# Nanobody substitutions against a PepSY domain-containing protein

Target, a PepSY domain-containing protein from Paenibacillaceae: MTEAEAKRIALEFVSNQSSEHYSLNFISINRSPRNSKHWSIAFEVRPAGGGVLEGPVFVIVDEDNGNAWFFG

Starting nanobody, numbered sequentially along the chain: QVQLVESGGGLVQAGDSLRLSCAASGRTEGYRPTGWFRQALGKEREFVAVIRKSDGSTYYTDSVKGRFTISRDNAKNTVYLQMNSLKPEDTAVYYCARLYLYSYPDVPGGSLRLYWGQGTQVTVSS

Every structure and change in binding described here is computed rather than measured.

## Mutant 1

Ser111→Asn and Leu114→Tyr alter the binder's CDR3, where the serine hydrogen-bonds to target Gln17 and the leucine rests on target Tyr22. If you make these substitutions, predicted binding goes down. No reliable pose emerges to show which is responsible, and the starting design remains the incumbent.

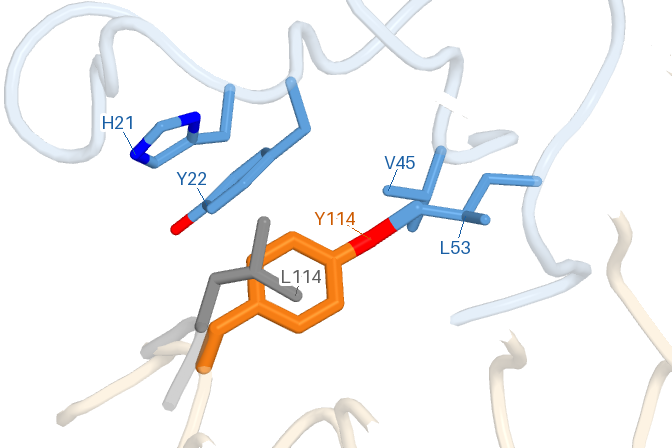
Leu114→Tyr, old side chain gray and new orange, with target His21, Tyr22, Val45 and Leu53 in blue. Each close-up shows one of several predicted models, with close polar atoms joined by dashes; the discussion ignores those that don't recur across predictions.

## Mutant 2

Ser111→His replaces the same hydrogen-bonding serine, and Arg113→Trp a CDR3 residue that grazes target Tyr22. The pair is a predicted loss for binding. The pose is uncertain; two new rings may be hard to accommodate in this loop.

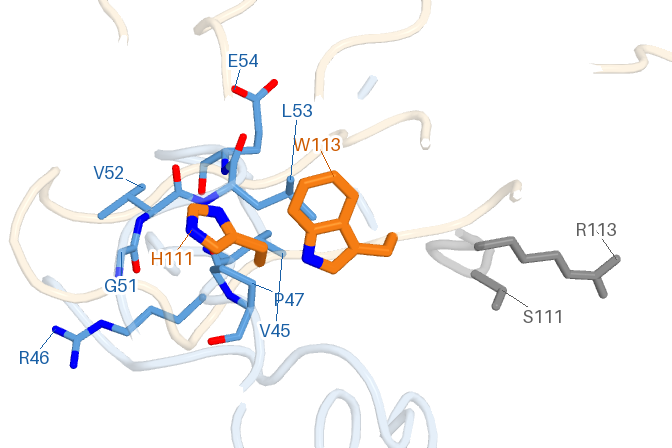
Ser111→His and Arg113→Trp, overlaid on the incumbent's pose, with target Val45 to Pro47 and Gly51 to Glu54.

## Mutant 3

Pro33→Met changes a CDR1 contact with target Glu54. In CDR3, Leu112→Met replaces a side chain lying against target Leu24 and Phe70, and Arg113→Lys one skimming target Tyr22. Here's the takeaway: predicted binding improves greatly, and all three substitutions carry forward.

Met112 keeps the leucine's contacts, including a backbone hydrogen bond to target Tyr22. It adds another to target Gln17 and extends its packing to target Tyr22, Val45 and Val57. Binder Met33 settles on target Leu53, whose backbone gains a hydrogen bond from binder Arg52, while Lys113 stays peripheral. Flexible, unbranched methionine plausibly fills the hydrophobic patch better at 112, though its contribution is not isolated.

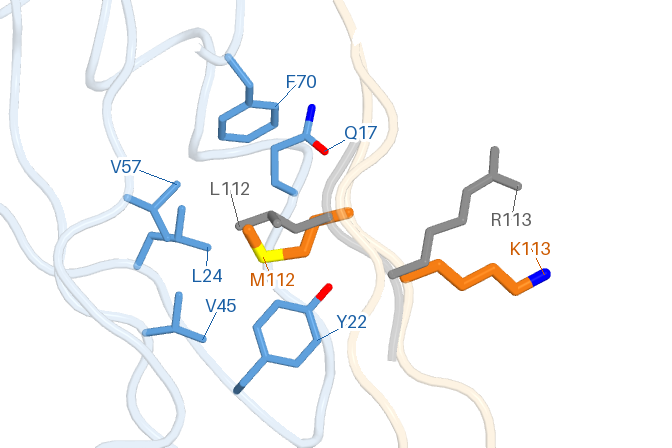
Leu112→Met and Arg113→Lys with target Gln17, Tyr22, Leu24, Val45, Val57 and Phe70.

## Mutant 4

Met33→Phe, Arg52→Met and Gly109→Met span all three CDRs. The methionine lies on target Leu53, the arginine hydrogen-bonds to the backbone of target Val52 and Leu53, and the glycine to that of target Ala68. Edited this way, the binder is expected to bind far less strongly. No dependable pose results. Methionine cannot replace arginine's hydrogen bonds, and a side chain at 109 may obstruct backbone pairing.

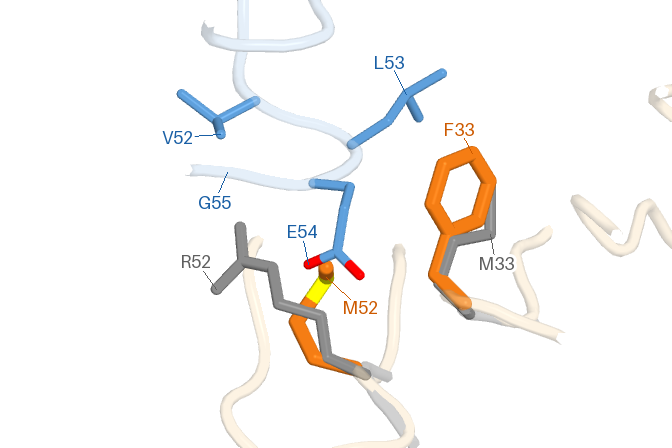
Arg52→Met and Met33→Phe, overlaid on the incumbent's pose, with target Val52 to Gly55.

## Mutant 5

Tyr59→Ser removes a CDR2 ring from target Gly51, Gly109→Tyr alters the partner of target Ala68, and Met112→Phe changes the residue covering the hydrophobic patch. If you make these substitutions, predicted binding drops steeply. The complex cannot be placed with confidence; rigid rings may crowd the close approach of CDR3.

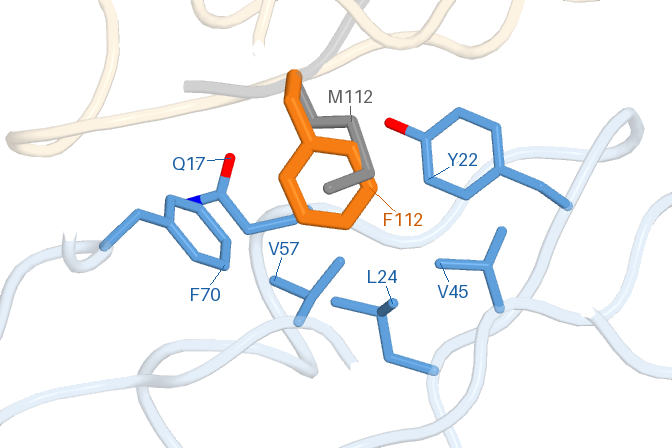
Met112→Phe with target Gln17, Tyr22, Leu24, Val45, Val57 and Phe70.

## Mutant 6

Gly30→Pro changes a CDR1 residue without lasting target contact, and Pro108→Gly a CDR3 residue resting on target Asn67. The pair is a predicted gain for binding and joins the incumbent.

Pro30 stays off the target and Gly108 only brushes it. However, binder Leu101 now meets target Val57, binder Pro105 meets target Trp69, and binder Val107's backbone hydrogen-bonds to target Asn67. Framework Phe37 leaves target Pro47. Glycine's freedom may let its neighbours settle closer.

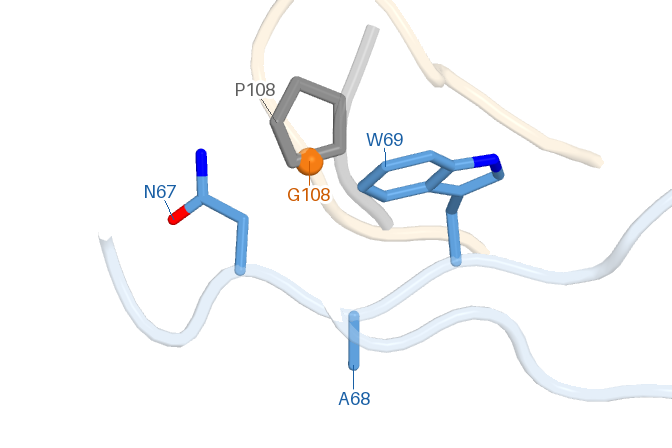
Pro108→Gly with target Asn67, Ala68 and Trp69.

## Mutant 7

Arg52→Lys, Tyr104→Leu and Ser111→Lys replace residues that, in this incumbent, lightly touch target Val52 to Glu54, Trp69, and Gln17 and Phe70, respectively. Here's the takeaway: computed binding deteriorates. Binder Lys52 gains a salt bridge to target Glu54 and a hydrogen bond to target Gly55's backbone, while the other two stay marginal. These contacts do not explain the loss.

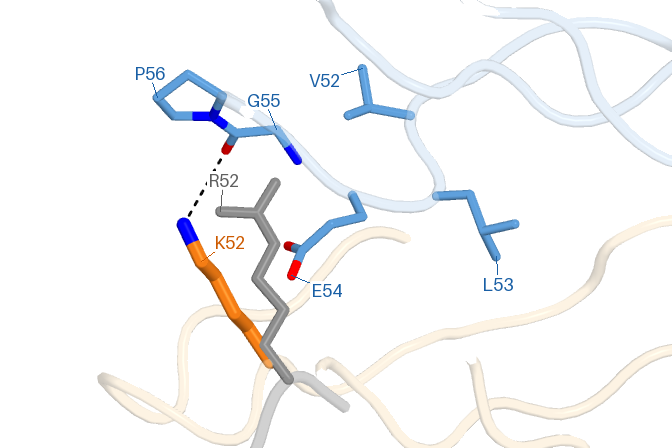
Arg52→Lys with target Val52 to Pro56.

## Mutant 8

Met33→Gly removes the side chain on target Leu53, Val107→Thr alters a residue backbone-bonded to target Asn67, and Met112→Leu restores leucine at the hydrophobic patch. So edited, the binder is predicted to bind less strongly. Leu112 keeps the methionine's partners, but Gly33 loses contact and Thr107 loses the hydrogen bond, either of which could contribute.

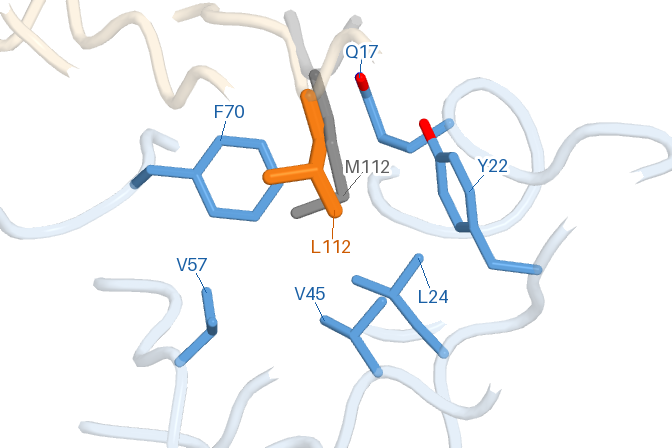
Met112→Leu with target Gln17, Tyr22, Leu24, Val45, Val57 and Phe70.

## Mutant 9

Tyr102→Gly removes a CDR3 ring grazing target Phe70, Val107→Ile changes the partner of target Asn67, and Met112→Leu again shortens the side chain on the patch. If you make these substitutions, modelled binding falls sharply. Binder Leu112 stops packing against target Tyr22 and Val45, and the hydrogen bond at 107 disappears. Glycine at 102 may also loosen the loop.

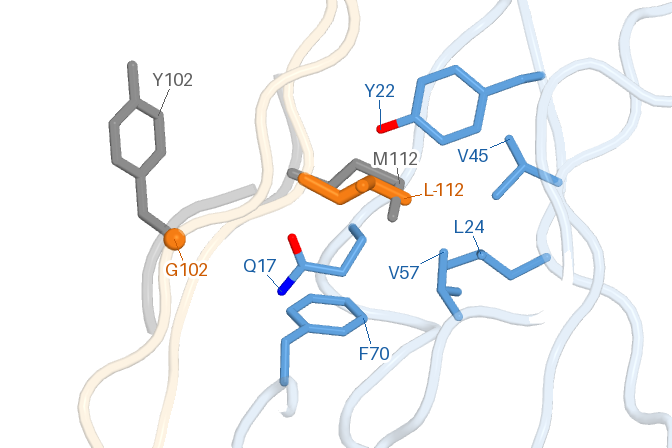
Met112→Leu and Tyr102→Gly with target Gln17, Tyr22, Leu24, Val45, Val57 and Phe70.

## Mutant 10

Ser54→Arg changes a CDR2 residue with no persistent target contact, and Tyr104→Gly removes a ring skimming target Trp69. Together they are a large predicted loss for binding. There is no trustworthy pose, and the sparse original contacts offer no explanation.

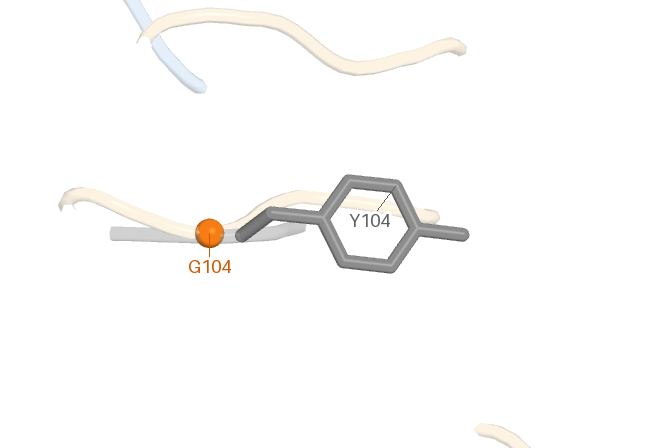
Tyr104→Gly, with no target residue near enough to draw.

## Mutant 11

Ser103→Leu replaces a CDR3 serine that sits against target Phe70 and hydrogen-bonds to its backbone. Gly108→Ala adds a methyl near target Asn67 to Trp69. Here's the takeaway: predicted binding deteriorates badly. The pose is unresolved, but the missing hydroxyl or reduced loop freedom could be responsible.

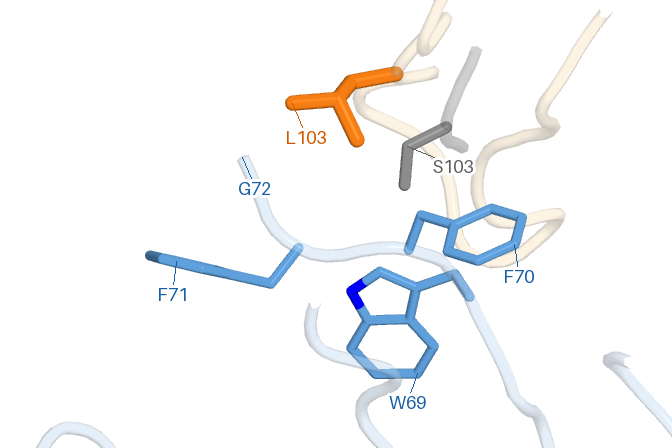
Ser103→Leu with target Trp69 to Gly72.

## Mutant 12

Tyr102→Pro, Pro105→Trp and Gly109→Tyr replace CDR3 residues that respectively brush target Phe70, rest on target Trp69 and pair with target Ala68's backbone. With these substitutions, the binder is expected to bind much less strongly. No convincing pose forms; relocating a proline and adding bulky rings probably distorts the loop.

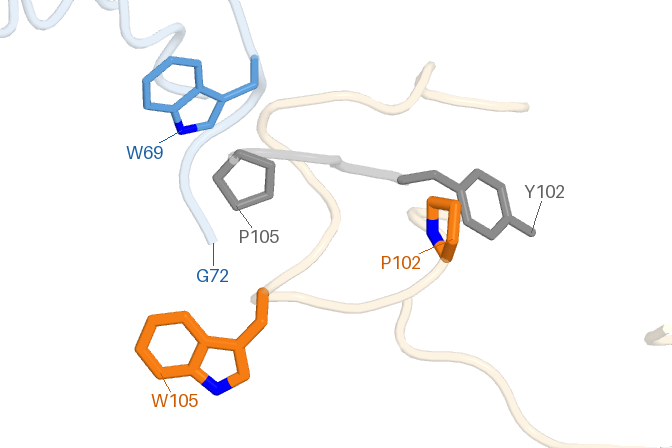
Pro105→Trp and Tyr102→Pro, overlaid on the incumbent's pose, with target Trp69 and Gly72.

## Mutant 13

Arg52→Ser shortens a side chain grazing target Val52 to Glu54, and Ser111→Arg lengthens one grazing target Gln17 and Phe70. If you make both, predicted binding goes far down. The pose is uncertain, and such light contacts do not account for so large a decline.

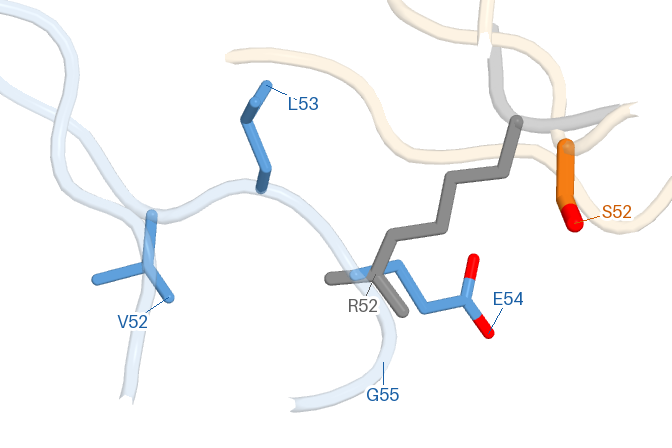
Arg52→Ser with target Val52 to Gly55.

## Mutant 14

In CDR2, Val50→Tyr enlarges a residue brushing target Val52 and Leu53, and Tyr59→Leu replaces the ring on target Gly51. Tyr104→Gln changes a faint contact with target Trp69. The combination is a large predicted loss for binding. Binder Tyr50 meets target Leu53 and binder Leu59 shifts to target Val52, while binder Leu101 leaves target Val57. The new contacts may be poor compensation for a flat ring lying against glycine.

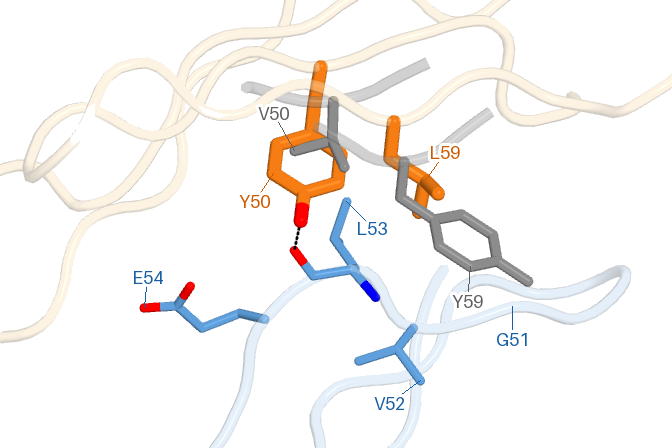
Val50→Tyr and Tyr59→Leu with target Gly51 to Glu54.

## Mutant 15

Val50→Ile sits near target Leu53, Ser103→Tyr replaces the serine bonded to target Phe70, and Gly108→Asn adds a side chain beside target Asn67 to Trp69. Here's the takeaway: computed binding deteriorates severely. No reliable pose is found. As in mutant 11, positions 103 and 108 grow together, so either may disturb CDR3.

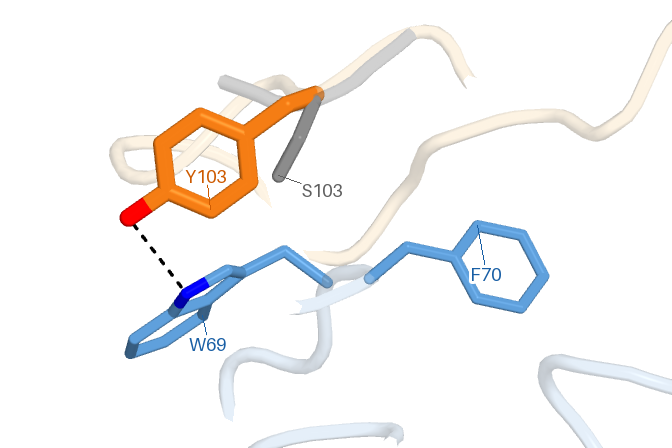
Ser103→Tyr with target Trp69 and Phe70.

## Mutant 16

Met33→Ala trims the side chain on target Leu53, Thr34→Ser changes a CDR1 neighbour without steady target contact, and Tyr104→Gly removes the ring near target Trp69. Edited this way, the binder is predicted to bind more strongly, and it becomes the incumbent.

Binder Gly104 and Gly109 both form backbone-to-backbone hydrogen bonds with target Phe70. Binder Ser103 moves from there to target Gly72, and binder Met112 regains target Val57. Ala33 only brushes the target. Glycine probably lets the backbones approach, but the same substitution features in mutant 10's loss, so the accompanying changes matter.

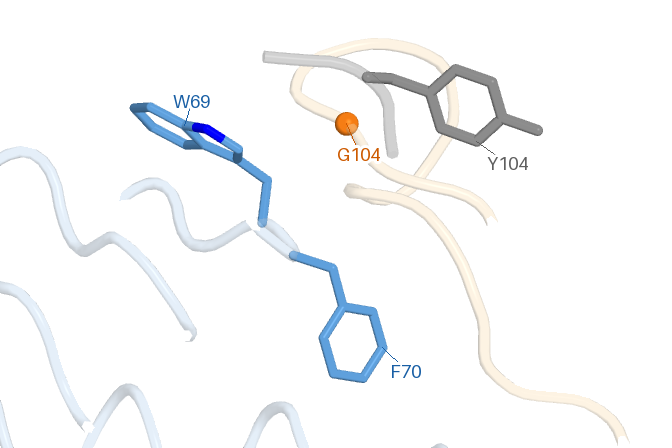
Tyr104→Gly with target Trp69 and Phe70.

## Mutant 17

Gly104→Tyr, Met112→Leu and Lys113→Arg restore starting residues at the backbone pairing with target Phe70, on the hydrophobic patch and beside target Tyr22. If you make these reversions, predicted binding goes down. Both backbone-to-backbone bonds with target Phe70 vanish, although binder Ser103 returns there, and binder Leu112 falls short of target Val57. This suggests that the pairing, methionine's reach or both are useful.

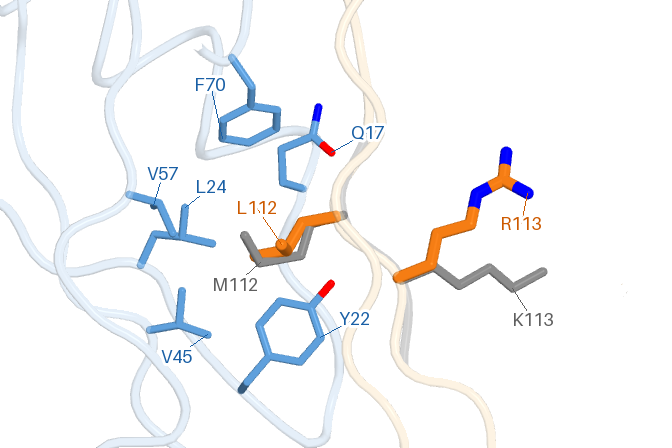
Met112→Leu and Lys113→Arg with target Gln17, Tyr22, Leu24, Val45, Val57 and Phe70.

## Mutant 18

Gly104→Leu replaces a backbone partner of target Phe70, and Gly110→Met a CDR3 residue skimming target Phe13, Gln17 and Phe70. The pair is a heavy predicted loss for binding. Binder Met110 leans on target Phe70, but Leu104 disengages, and binder Ser103 and Pro105 leave target Gly72 and Trp69. Added bulk seems to lift this stretch away.

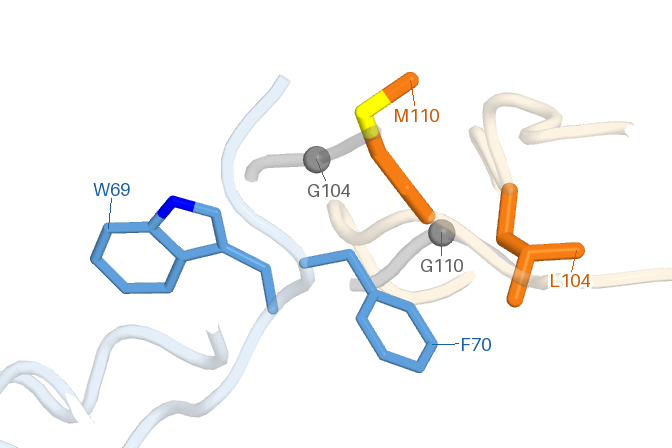
Gly110→Met and Gly104→Leu with target Trp69 and Phe70.

## Mutant 19

Leu99→Thr shortens a CDR3 side chain lying on target Val45 and Glu54. Tyr102→Lys and Lys113→Arg alter light contacts with target Phe70 and Tyr22. So edited, the binder is expected to bind far less strongly. Without a dependable pose, lost hydrophobic packing at 99 is only a possible cause.

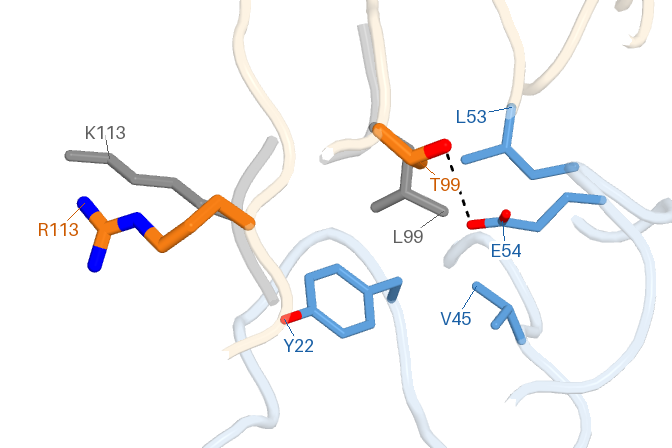
Leu99→Thr and Lys113→Arg with target Tyr22, Val45, Leu53 and Glu54.

## What the predictions favor

The best design is mutant 16, with a confidently modelled interface and far better predicted binding than the start: QVQLVESGGGLVQAGDSLRLSCAASGRTEPYRASGWFRQALGKEREFVAVIRKSDGSTYYTDSVKGRFTISRDNAKNTVYLQMNSLKPEDTAVYYCARLYLYSGPDVGGGSMKLYWGQGTQVTVSS

It carries Gly30→Pro, Pro33→Ala, Thr34→Ser, Tyr104→Gly, Pro108→Gly, Leu112→Met and Arg113→Lys.

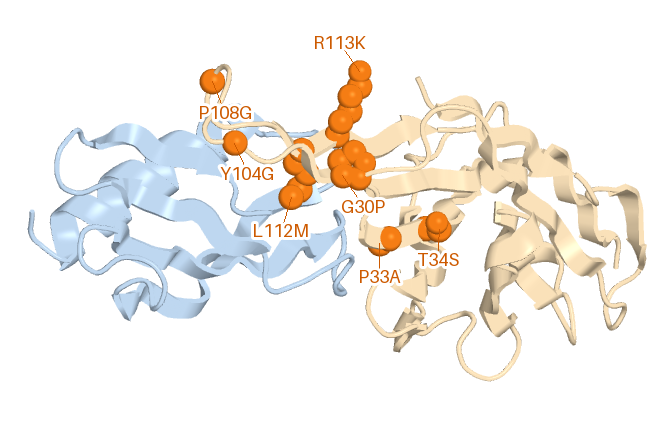
The final complex, target pale blue and binder pale orange, with side chains that differ from the start as orange spheres.

Because substitutions always come in groups, preferences at single positions are inferences. The predictions favor a long, flexible hydrophobic residue at binder position 112, where methionine spans target Tyr22, Leu24, Val45, Val57 and Phe70. They also favor small CDR3 residues along target Ala68 to Gly72: glycines at 104 and 109 for backbone pairing with target Phe70, serine at 103 and glycine at 108, with Pro105 against target Trp69.

Around this core, the favored binder keeps hydrophobic Phe37, Phe47 and Val50 on target Leu53, Tyr59 on target Gly51, Leu99 on target Val45 and Leu114 on target Tyr22. Its Arg32 forms a salt bridge with target Glu54, and its Arg52 hydrogen-bonds to the adjacent target backbone.

The predictions disfavor combinations that enlarge binder positions 103 or 109 to 111, or replace Arg52, Tyr59 or Tyr102. Above all, they favor keeping bulk away from places where the two backbones need to meet.